# An antibody against a Vagococcus group-specific protein

The surface this antibody covers on the Vagococcus group-specific protein combines strands, flanking helices and loops, and the C-terminal tail. It offers hydrophobic patches, acidic side chains and exposed backbone.

Target sequence: MLEQVKVAGTVILNQEDGHKKFLVRKENDQVEFVMTKVDNEYTSLACILNEFRDEVHLDTGNMELVELTSVYFGELKMPLFVFSLDEEKDSLDVEDSIFSWEDPKTLREILENFEISGVPYLS

Starting antibody Fv: VH: QVQLVQSGAEVKKPGSSVKVSCKASGGRFNNLHIHWVRQAPGQGLEWMGEISTLLGTVDYNQRFKGRVTITADESTSTAYMELSSLRSEDTAVYYCARVVFSRFYIETVIWGQGTLVTVSS VL: DIVMTQTPLSLSVTPGQPASISCRSSQSLRFTRNKNLLHWYLQKPGQSPQLLIYEASNRASGVPDRFSGSGSGTDFTLKISRVEAEDVGVYYCMQDYGLTPTFGQGTKLEIK

Modelled complex:
């Protein structure tokens, strides 16, 4: 079965006190990674960065990639990009949106719905 | 810069266990993501498993049927691979490896120096 | 598991001459449009492997431009335009498309 090509992403927010939060999307009483379609005009990286910039309103210019892996959600295989961002007052605000900053426990809950491939390390 | 330094060579008897360490140093680490690969003498490379401390995940090659345990200690930036119920065919050089990123791109993959494990009566 | 088959298994080359190594996978490694999860490593004598090419055609940092990779789907090629003495060693292709990463058998490159 062929699926739409998609990409998933999250952002580690490094807070000033040393704690970390993770960006999630809330959908139908569930939390999930930020996800978007990969079209013919942009790479997976560009698509997920555009989603963070345009829909989440994050400063993607200050992000750094810290993890890239493949995940399965059901039969759908997609790349998962994990970026880091250091806390700044303006970049933290996702008020009145379907996005939120959550504790690492929530990230592990999301991952329970995905099977992480032992890939794409070594590349 | 970034280095992976492994523990020294070991000689083990069949049926015992070995635990190899891999310490990451040099550079900034938001994630300790380490892969383990082995190479029997005169043979090719075989992936054993991986750990990501950021994602809280461990993944194993099913060929080892639960004989491999991979752990990590973020405070020391050290990953461990333990192989139990050793057999003579487990004689190999064991490598750890990790991806190094430059902003948004893969720069390279860094490998440890390798740890020879010899399993003999 | 995805089976990776390299040809030739051994290659003896006069310095300065080109070399070409083929890698075939048992299933497609195409992940997205032009992204194929196929990588090339060189293991020089007595050393750990080192990454040469990632995602079929991208050179890793510090890899000379005489190395190039091409191919897609199931058929991939590593080329060395002018072989040098330091290029001796065993070349492995590796896929990380499947649940378990796998390597080809290796191609030993020697200088005549």

All structures and effects here are computed predictions, not measurements. H: and L: mark the heavy and light chains, each numbered sequentially, while target residues have no prefix. Each candidate is built from and compared with the parent sequence, the best design so far.

## The heavy-chain loops and their hydrophobic contacts

Problem 1. What does H:Phe101Tyr/H:Phe104His do in CDR-H3?

Solution. The modelled interaction gets much weaker. In the parent sequence, H:Phe101 lies along strand residues Leu65 to Leu68, and H:Phe104 meets Leu49, Met63 and Phe83. Added polarity may suit these patches poorly, but the candidate cannot be placed reliably.

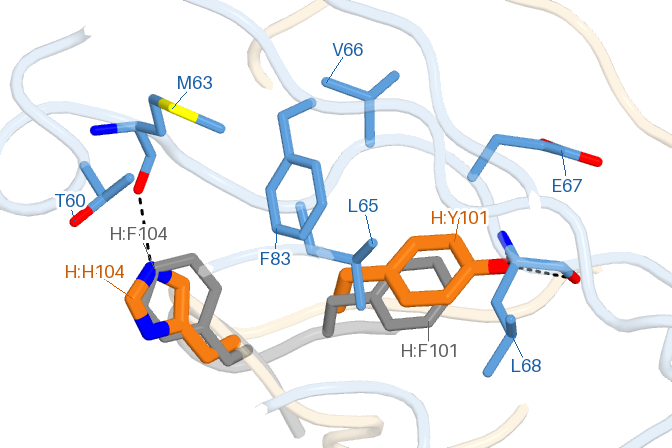
H:Phe101Tyr/H:Phe104His near Leu65 and Phe83, with old side chains gray, new ones orange and target residues blue. These views use one predicted model apiece and draw its polar contacts as dashes; a bond that most other predictions lack is treated as absent in the text.

Problem 2. How does H:Glu50Thr/H:Leu54Lys/L:Thr32His/L:Leu37Thr fare?

Solution. The predicted effect is strongly negative, with no dependable pose. H:Leu54 in CDR-H2 normally rests against Ile12, Phe22 and Val82, where burying a charge could be costly. L:Thr32, which touches Val5, also changes, so the cause is not isolated.

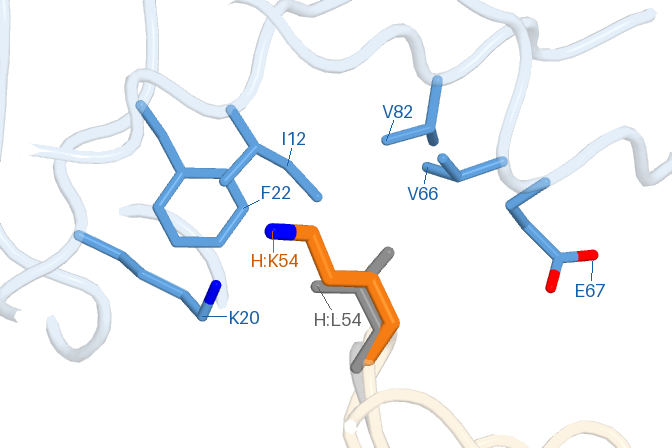
H:Leu54Lys, overlaid on the parent pose, near Ile12, Phe22 and Val82.

Problem 3. What follows from H:Asn31Arg/H:Arg98Tyr/H:Phe104Arg/L:Met94Ile?

Solution. A far weaker modelled interaction results, and its geometry is uncertain. The substitutions replace H:Asn31, which hydrogen-bonds to Glu67, L:Met94, which touches Leu122, and the H:Phe104 ring. Any of these could matter.

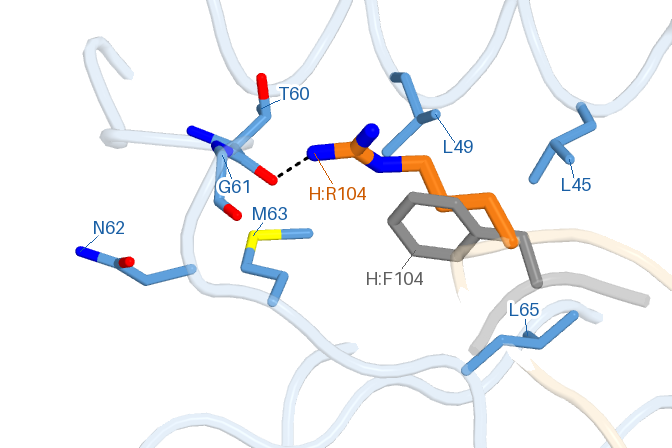
H:Phe104Arg near Leu49, Met63 and Leu65.

## Along the exposed target backbone

Problem 4. What is the effect of H:Arg103Phe/L:Arg33Ser/L:Asp96Phe/L:Tyr97Gly?

Solution. It is predicted to be strongly negative. In the parent sequence, H:Arg103 hydrogen-bonds to the backbone of Gly61, Met63 and Leu65, L:Arg33 to that of Asp39, and L:Tyr97 uses its own backbone to reach Lys77. With no reliable pose, which bonds survive is unknown.

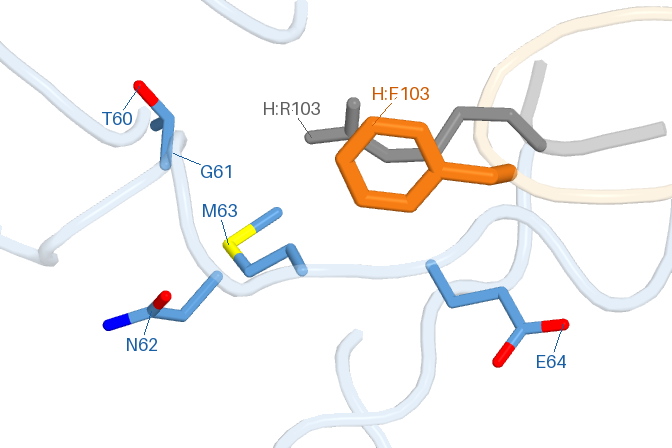
H:Arg103Phe beside Gly61 and Met63.

Problem 5. How does H:Arg103Lys/L:Phe31Val compare?

Solution. The modelled interaction is essentially unchanged. Lysine, another long, positive donor, preserves arginine's hydrogen bonds. Valine gives up the CDR-L1 ring's contacts with Lys77, Met78 and Pro79, suggesting they are dispensable here. The parent sequence stays.

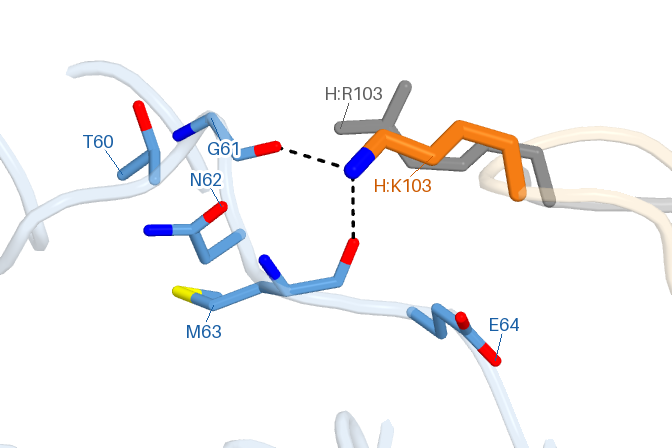
H:Arg103Lys beside Gly61 and Met63.

Problem 6. What happens with H:Arg28Gln/H:Phe104Tyr/H:Ile106Asp/L:Arg33Leu?

Solution. The predicted effect is negative. All three heavy-chain positions lose steady contact, including H:Arg28's salt bridge to Glu64. L:Leu33 touches Val38 instead of bonding to Asp39. H:Tyr105 picks up Leu45, Met63 and Leu65, apparently too little to compensate.

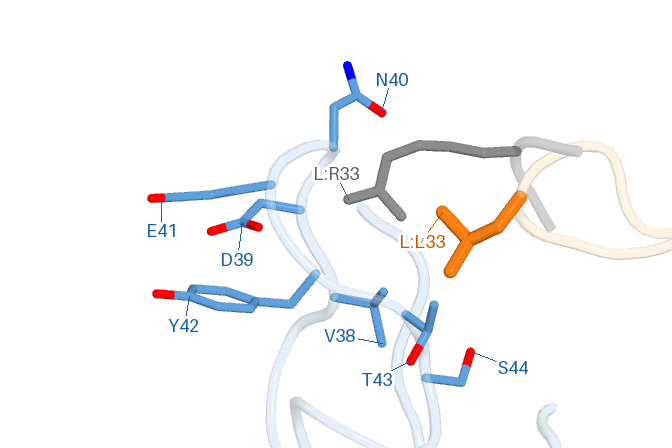
L:Arg33Leu near Val38, Asp39 and Asn40.

Problem 7. Where does H:Asn31Arg/H:Arg103Met/L:Arg33Asn/L:Tyr97Leu lead?

Solution. The modelled interaction weakens sharply, leaving no trustworthy pose. All four original residues make hydrogen bonds to the target. Methionine cannot reproduce arginine's side-chain bonds to Gly61 and Met63, which is one possible contribution.

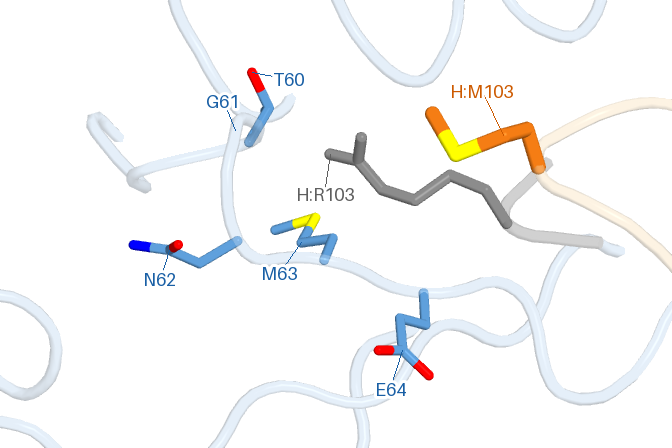
H:Arg103Met, overlaid on the parent pose, near Gly61 and Met63.

## Around Lys77, Glu67 and the tail

Problem 8. What does L:Asp96Thr/L:Tyr97Leu do in CDR-L3?

Solution. Its predicted effect is strongly negative, and placement becomes uncertain. L:Asp96 only grazes Lys77 and the tail, while L:Tyr97 bonds through backbone that leucine also has. These contacts do not explain the loss, though loop shape might.

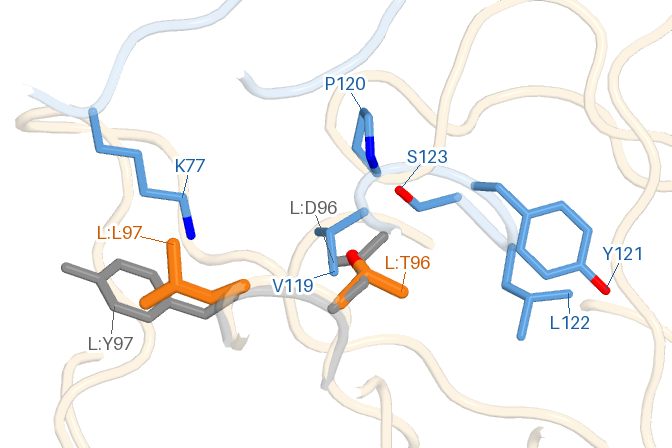
L:Asp96Thr/L:Tyr97Leu, overlaid on the parent pose, near Lys77 and Tyr121.

Problem 9. How does H:Leu55Asn/L:Arg33Gln/L:Tyr97Phe/L:Leu99Ile perform?

Solution. The modelled interaction gets much weaker, without a settled pose. H:Leu55 originally touches Glu67 and Leu111, and L:Leu99 touches Tyr72 and Ser117. Changed polarity or branching could disturb that packing, although the other substitutions may contribute.

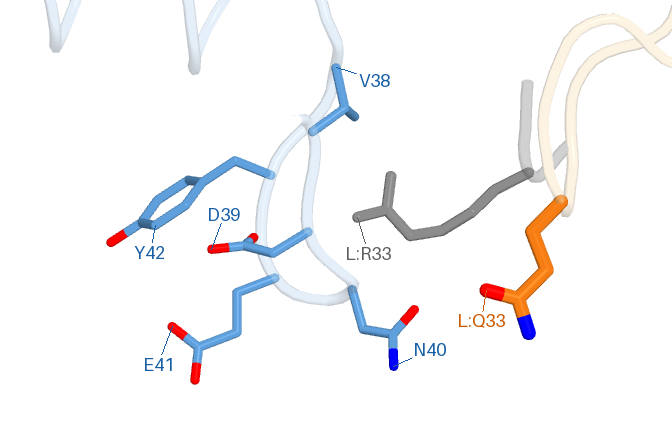
L:Arg33Gln, overlaid on the parent pose, near Asp39 and Asn40.

Problem 10. What comes of H:His33Tyr/H:Glu50Leu/H:Leu54Val/H:Val99Ile?

Solution. A large negative effect is predicted. Tyrosine may not fit where H:His33 bonds to Glu67, and valine may fall short of the Ile12 patch. No reliable structure is available to test either idea.

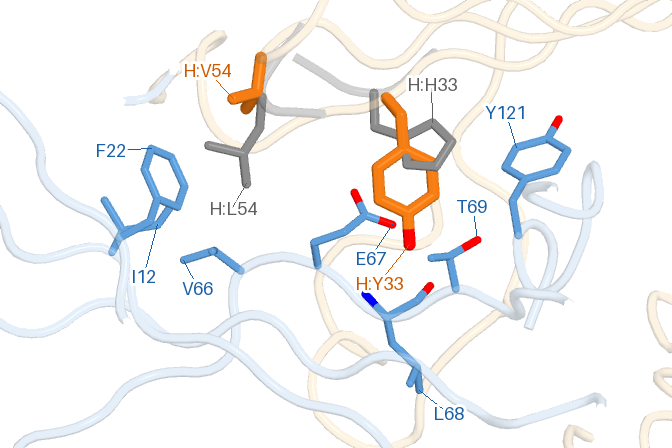
H:His33Tyr/H:Leu54Val, overlaid on the parent pose, near Ile12, Phe22 and Glu67.

## The patches flanking the Leu65 strand

Problem 11. What does H:Phe104Lys/L:Leu37Tyr change?

Solution. The modelled interaction gets stronger, and this candidate becomes the parent sequence. H:Lys104 gives up Phe83 but still touches Leu49 and hydrogen-bonds to the backbone of Thr60, Gly61 and Met63, as suits a hydrocarbon stem with a charged tip. In CDR-L1, L:Tyr37 reaches Lys77, whereas leucine had no steady partner. The pose also shifts, and neither substitution can be credited alone.

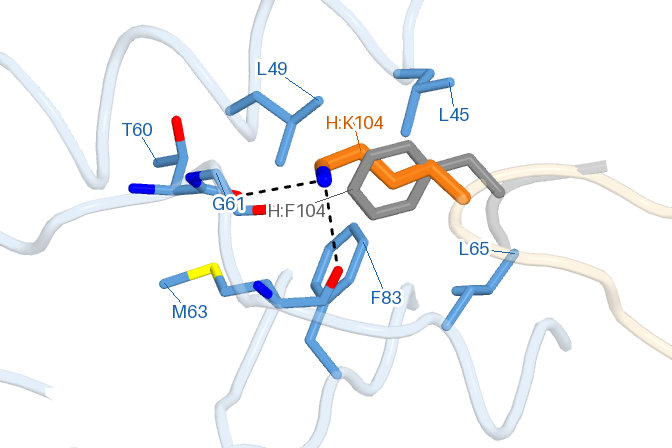
H:Phe104Lys near Leu49, Thr60, Gly61 and Met63.

Problem 12. How does H:Phe29Ile/H:Asn31Val/H:Thr53Asp/H:Ile106Tyr fare?

Solution. The predicted effect is strongly negative, with no credible pose. Valine cannot keep H:Asn31's side-chain bond to Glu67, and the new aspartate might repel that glutamate. Apart from H:Asn31, the replaced residues have little target contact.

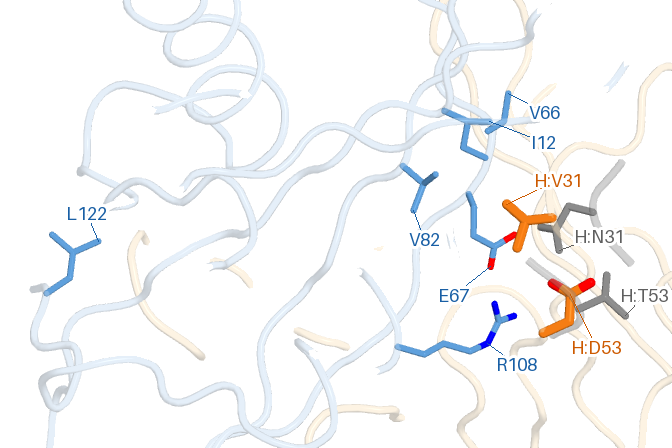
H:Asn31Val/H:Thr53Asp near Val66 and Glu67.

Problem 13. What follows from H:Leu54Ile/H:Arg103Gly/H:Lys104Ile/L:Tyr97Met?

Solution. The predicted effect is positive, and all four substitutions enter the parent sequence. H:Ile54 retains Ile12, Phe22 and Val82, while H:Gly103 keeps the backbone bond to Leu65, which needs no side chain. H:Ile104 trades lysine's contacts for hydrophobic packing against Leu45 and Phe83. L:Met97 keeps the Lys77 bond, lies against that residue and adds a backbone bond to Tyr72.

Elsewhere, H:Arg28 regains its Glu64 salt bridge, H:Phe29 reaches Ser84, and H:Ser52 replaces H:Asn31 and H:His33 in bonding to Glu67. The gain may be spread across these changes.

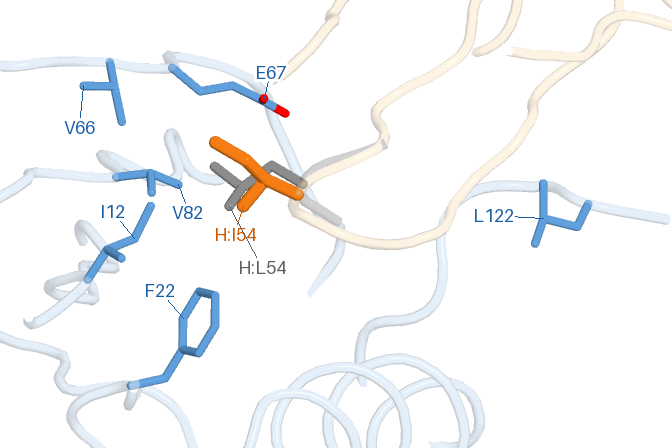
H:Leu54Ile near Ile12, Phe22 and Val82.

Problem 14. What happens with H:Ile54Leu/H:Ile104Phe/L:Thr32Ser/L:Met97Trp?

Solution. The modelled interaction gets weaker. H:Phe104 adds Leu49 and Met63, L:Trp97 keeps methionine's contacts, and the earlier Glu67 bonds return. However, H:Leu54 misses Phe22, and H:Phe29 leaves Glu64, Val66 and Ser84. These losses may outweigh the gains.

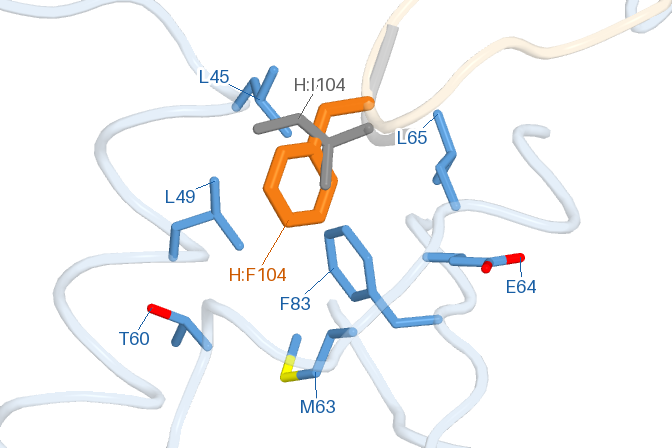
H:Ile104Phe near Leu45, Leu49, Met63 and Phe83.

Problem 15. How does H:Ile54Lys/H:Phe101Thr compare?

Solution. The predicted effect is strongly negative, and no pose is dependable. Lysine brings charge to the Ile12 patch, as in candidate 2, while threonine removes the ring covering Leu65 to Leu68. Both plausibly cost hydrophobic packing.

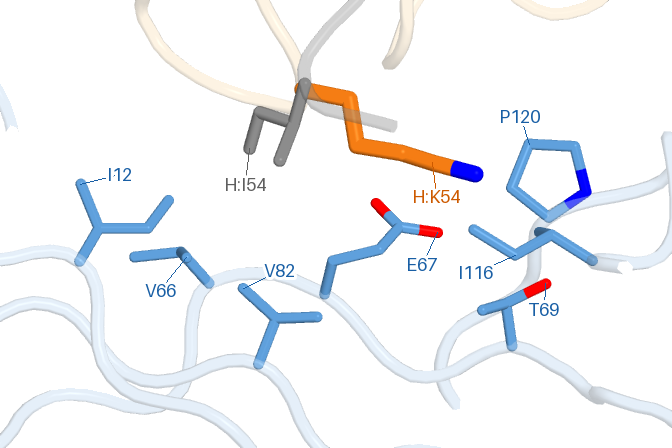
H:Ile54Lys near Ile12 and Val82.

## The whole interface

Candidate 13 is the best overall, carrying H:Leu54Ile/H:Arg103Gly/H:Phe104Ile/L:Leu37Tyr/L:Tyr97Met relative to the start. Its modelled interaction is far stronger than the starting design's, and its interface is predicted with moderate confidence.

Final sequence: VH: QVQLVQSGAEVKKPGSSVKVSCKASGGRFNNLHIHWVRQAPGQGLEWMGEISTILGTVDYNQRFKGRVTITADESTSTAYMELSSLRSEDTAVYYCARVVFSGIYIETVIWGQGTLVTVSS VL: DIVMTQTPLSLSVTPGQPASISCRSSQSLRFTRNKNYLHWYLQKPGQSPQLLIYEASNRASGVPDRFSGSGSGTDFTLKISRVEAEDVGVYYCMQDMGLTPTFGQGTKLEIK

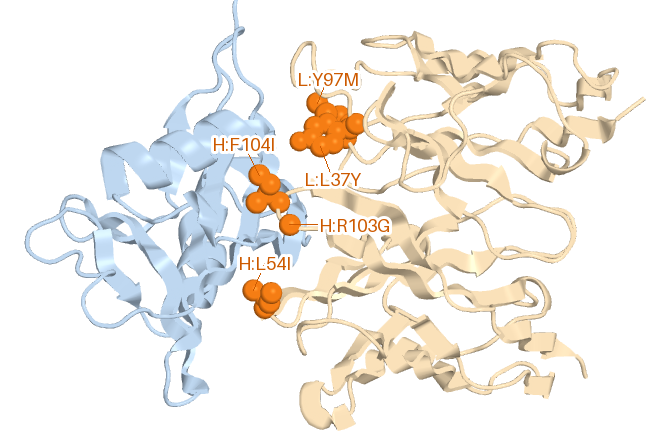
The final complex, with the target pale blue, the binder pale orange and side chains that differ from the start as orange spheres.

Because substitutions always come in groups, individual preferences are inferences. The predictions favor hydrophobic anchors: isoleucine or leucine at H:54 against Ile12, Phe22 and Val82, and phenylalanine at H:101 along the Leu65 strand. H:104 accommodates either isoleucine against Leu45 and Phe83 or lysine reaching the nearby backbone. H:103 supplies a backbone bond, for which glycine suffices.

Around these anchors, the favored design sets L:Tyr37 and L:Met97 against Lys77, pairs H:Arg28 with Glu64, keeps H:Phe29 on Val66 and gives Glu67 a hydrogen-bond donor. The predictions argue against charge at H:54, more polar residues at H:101, and assuming that a similar side chain is a safe replacement in CDR-L3.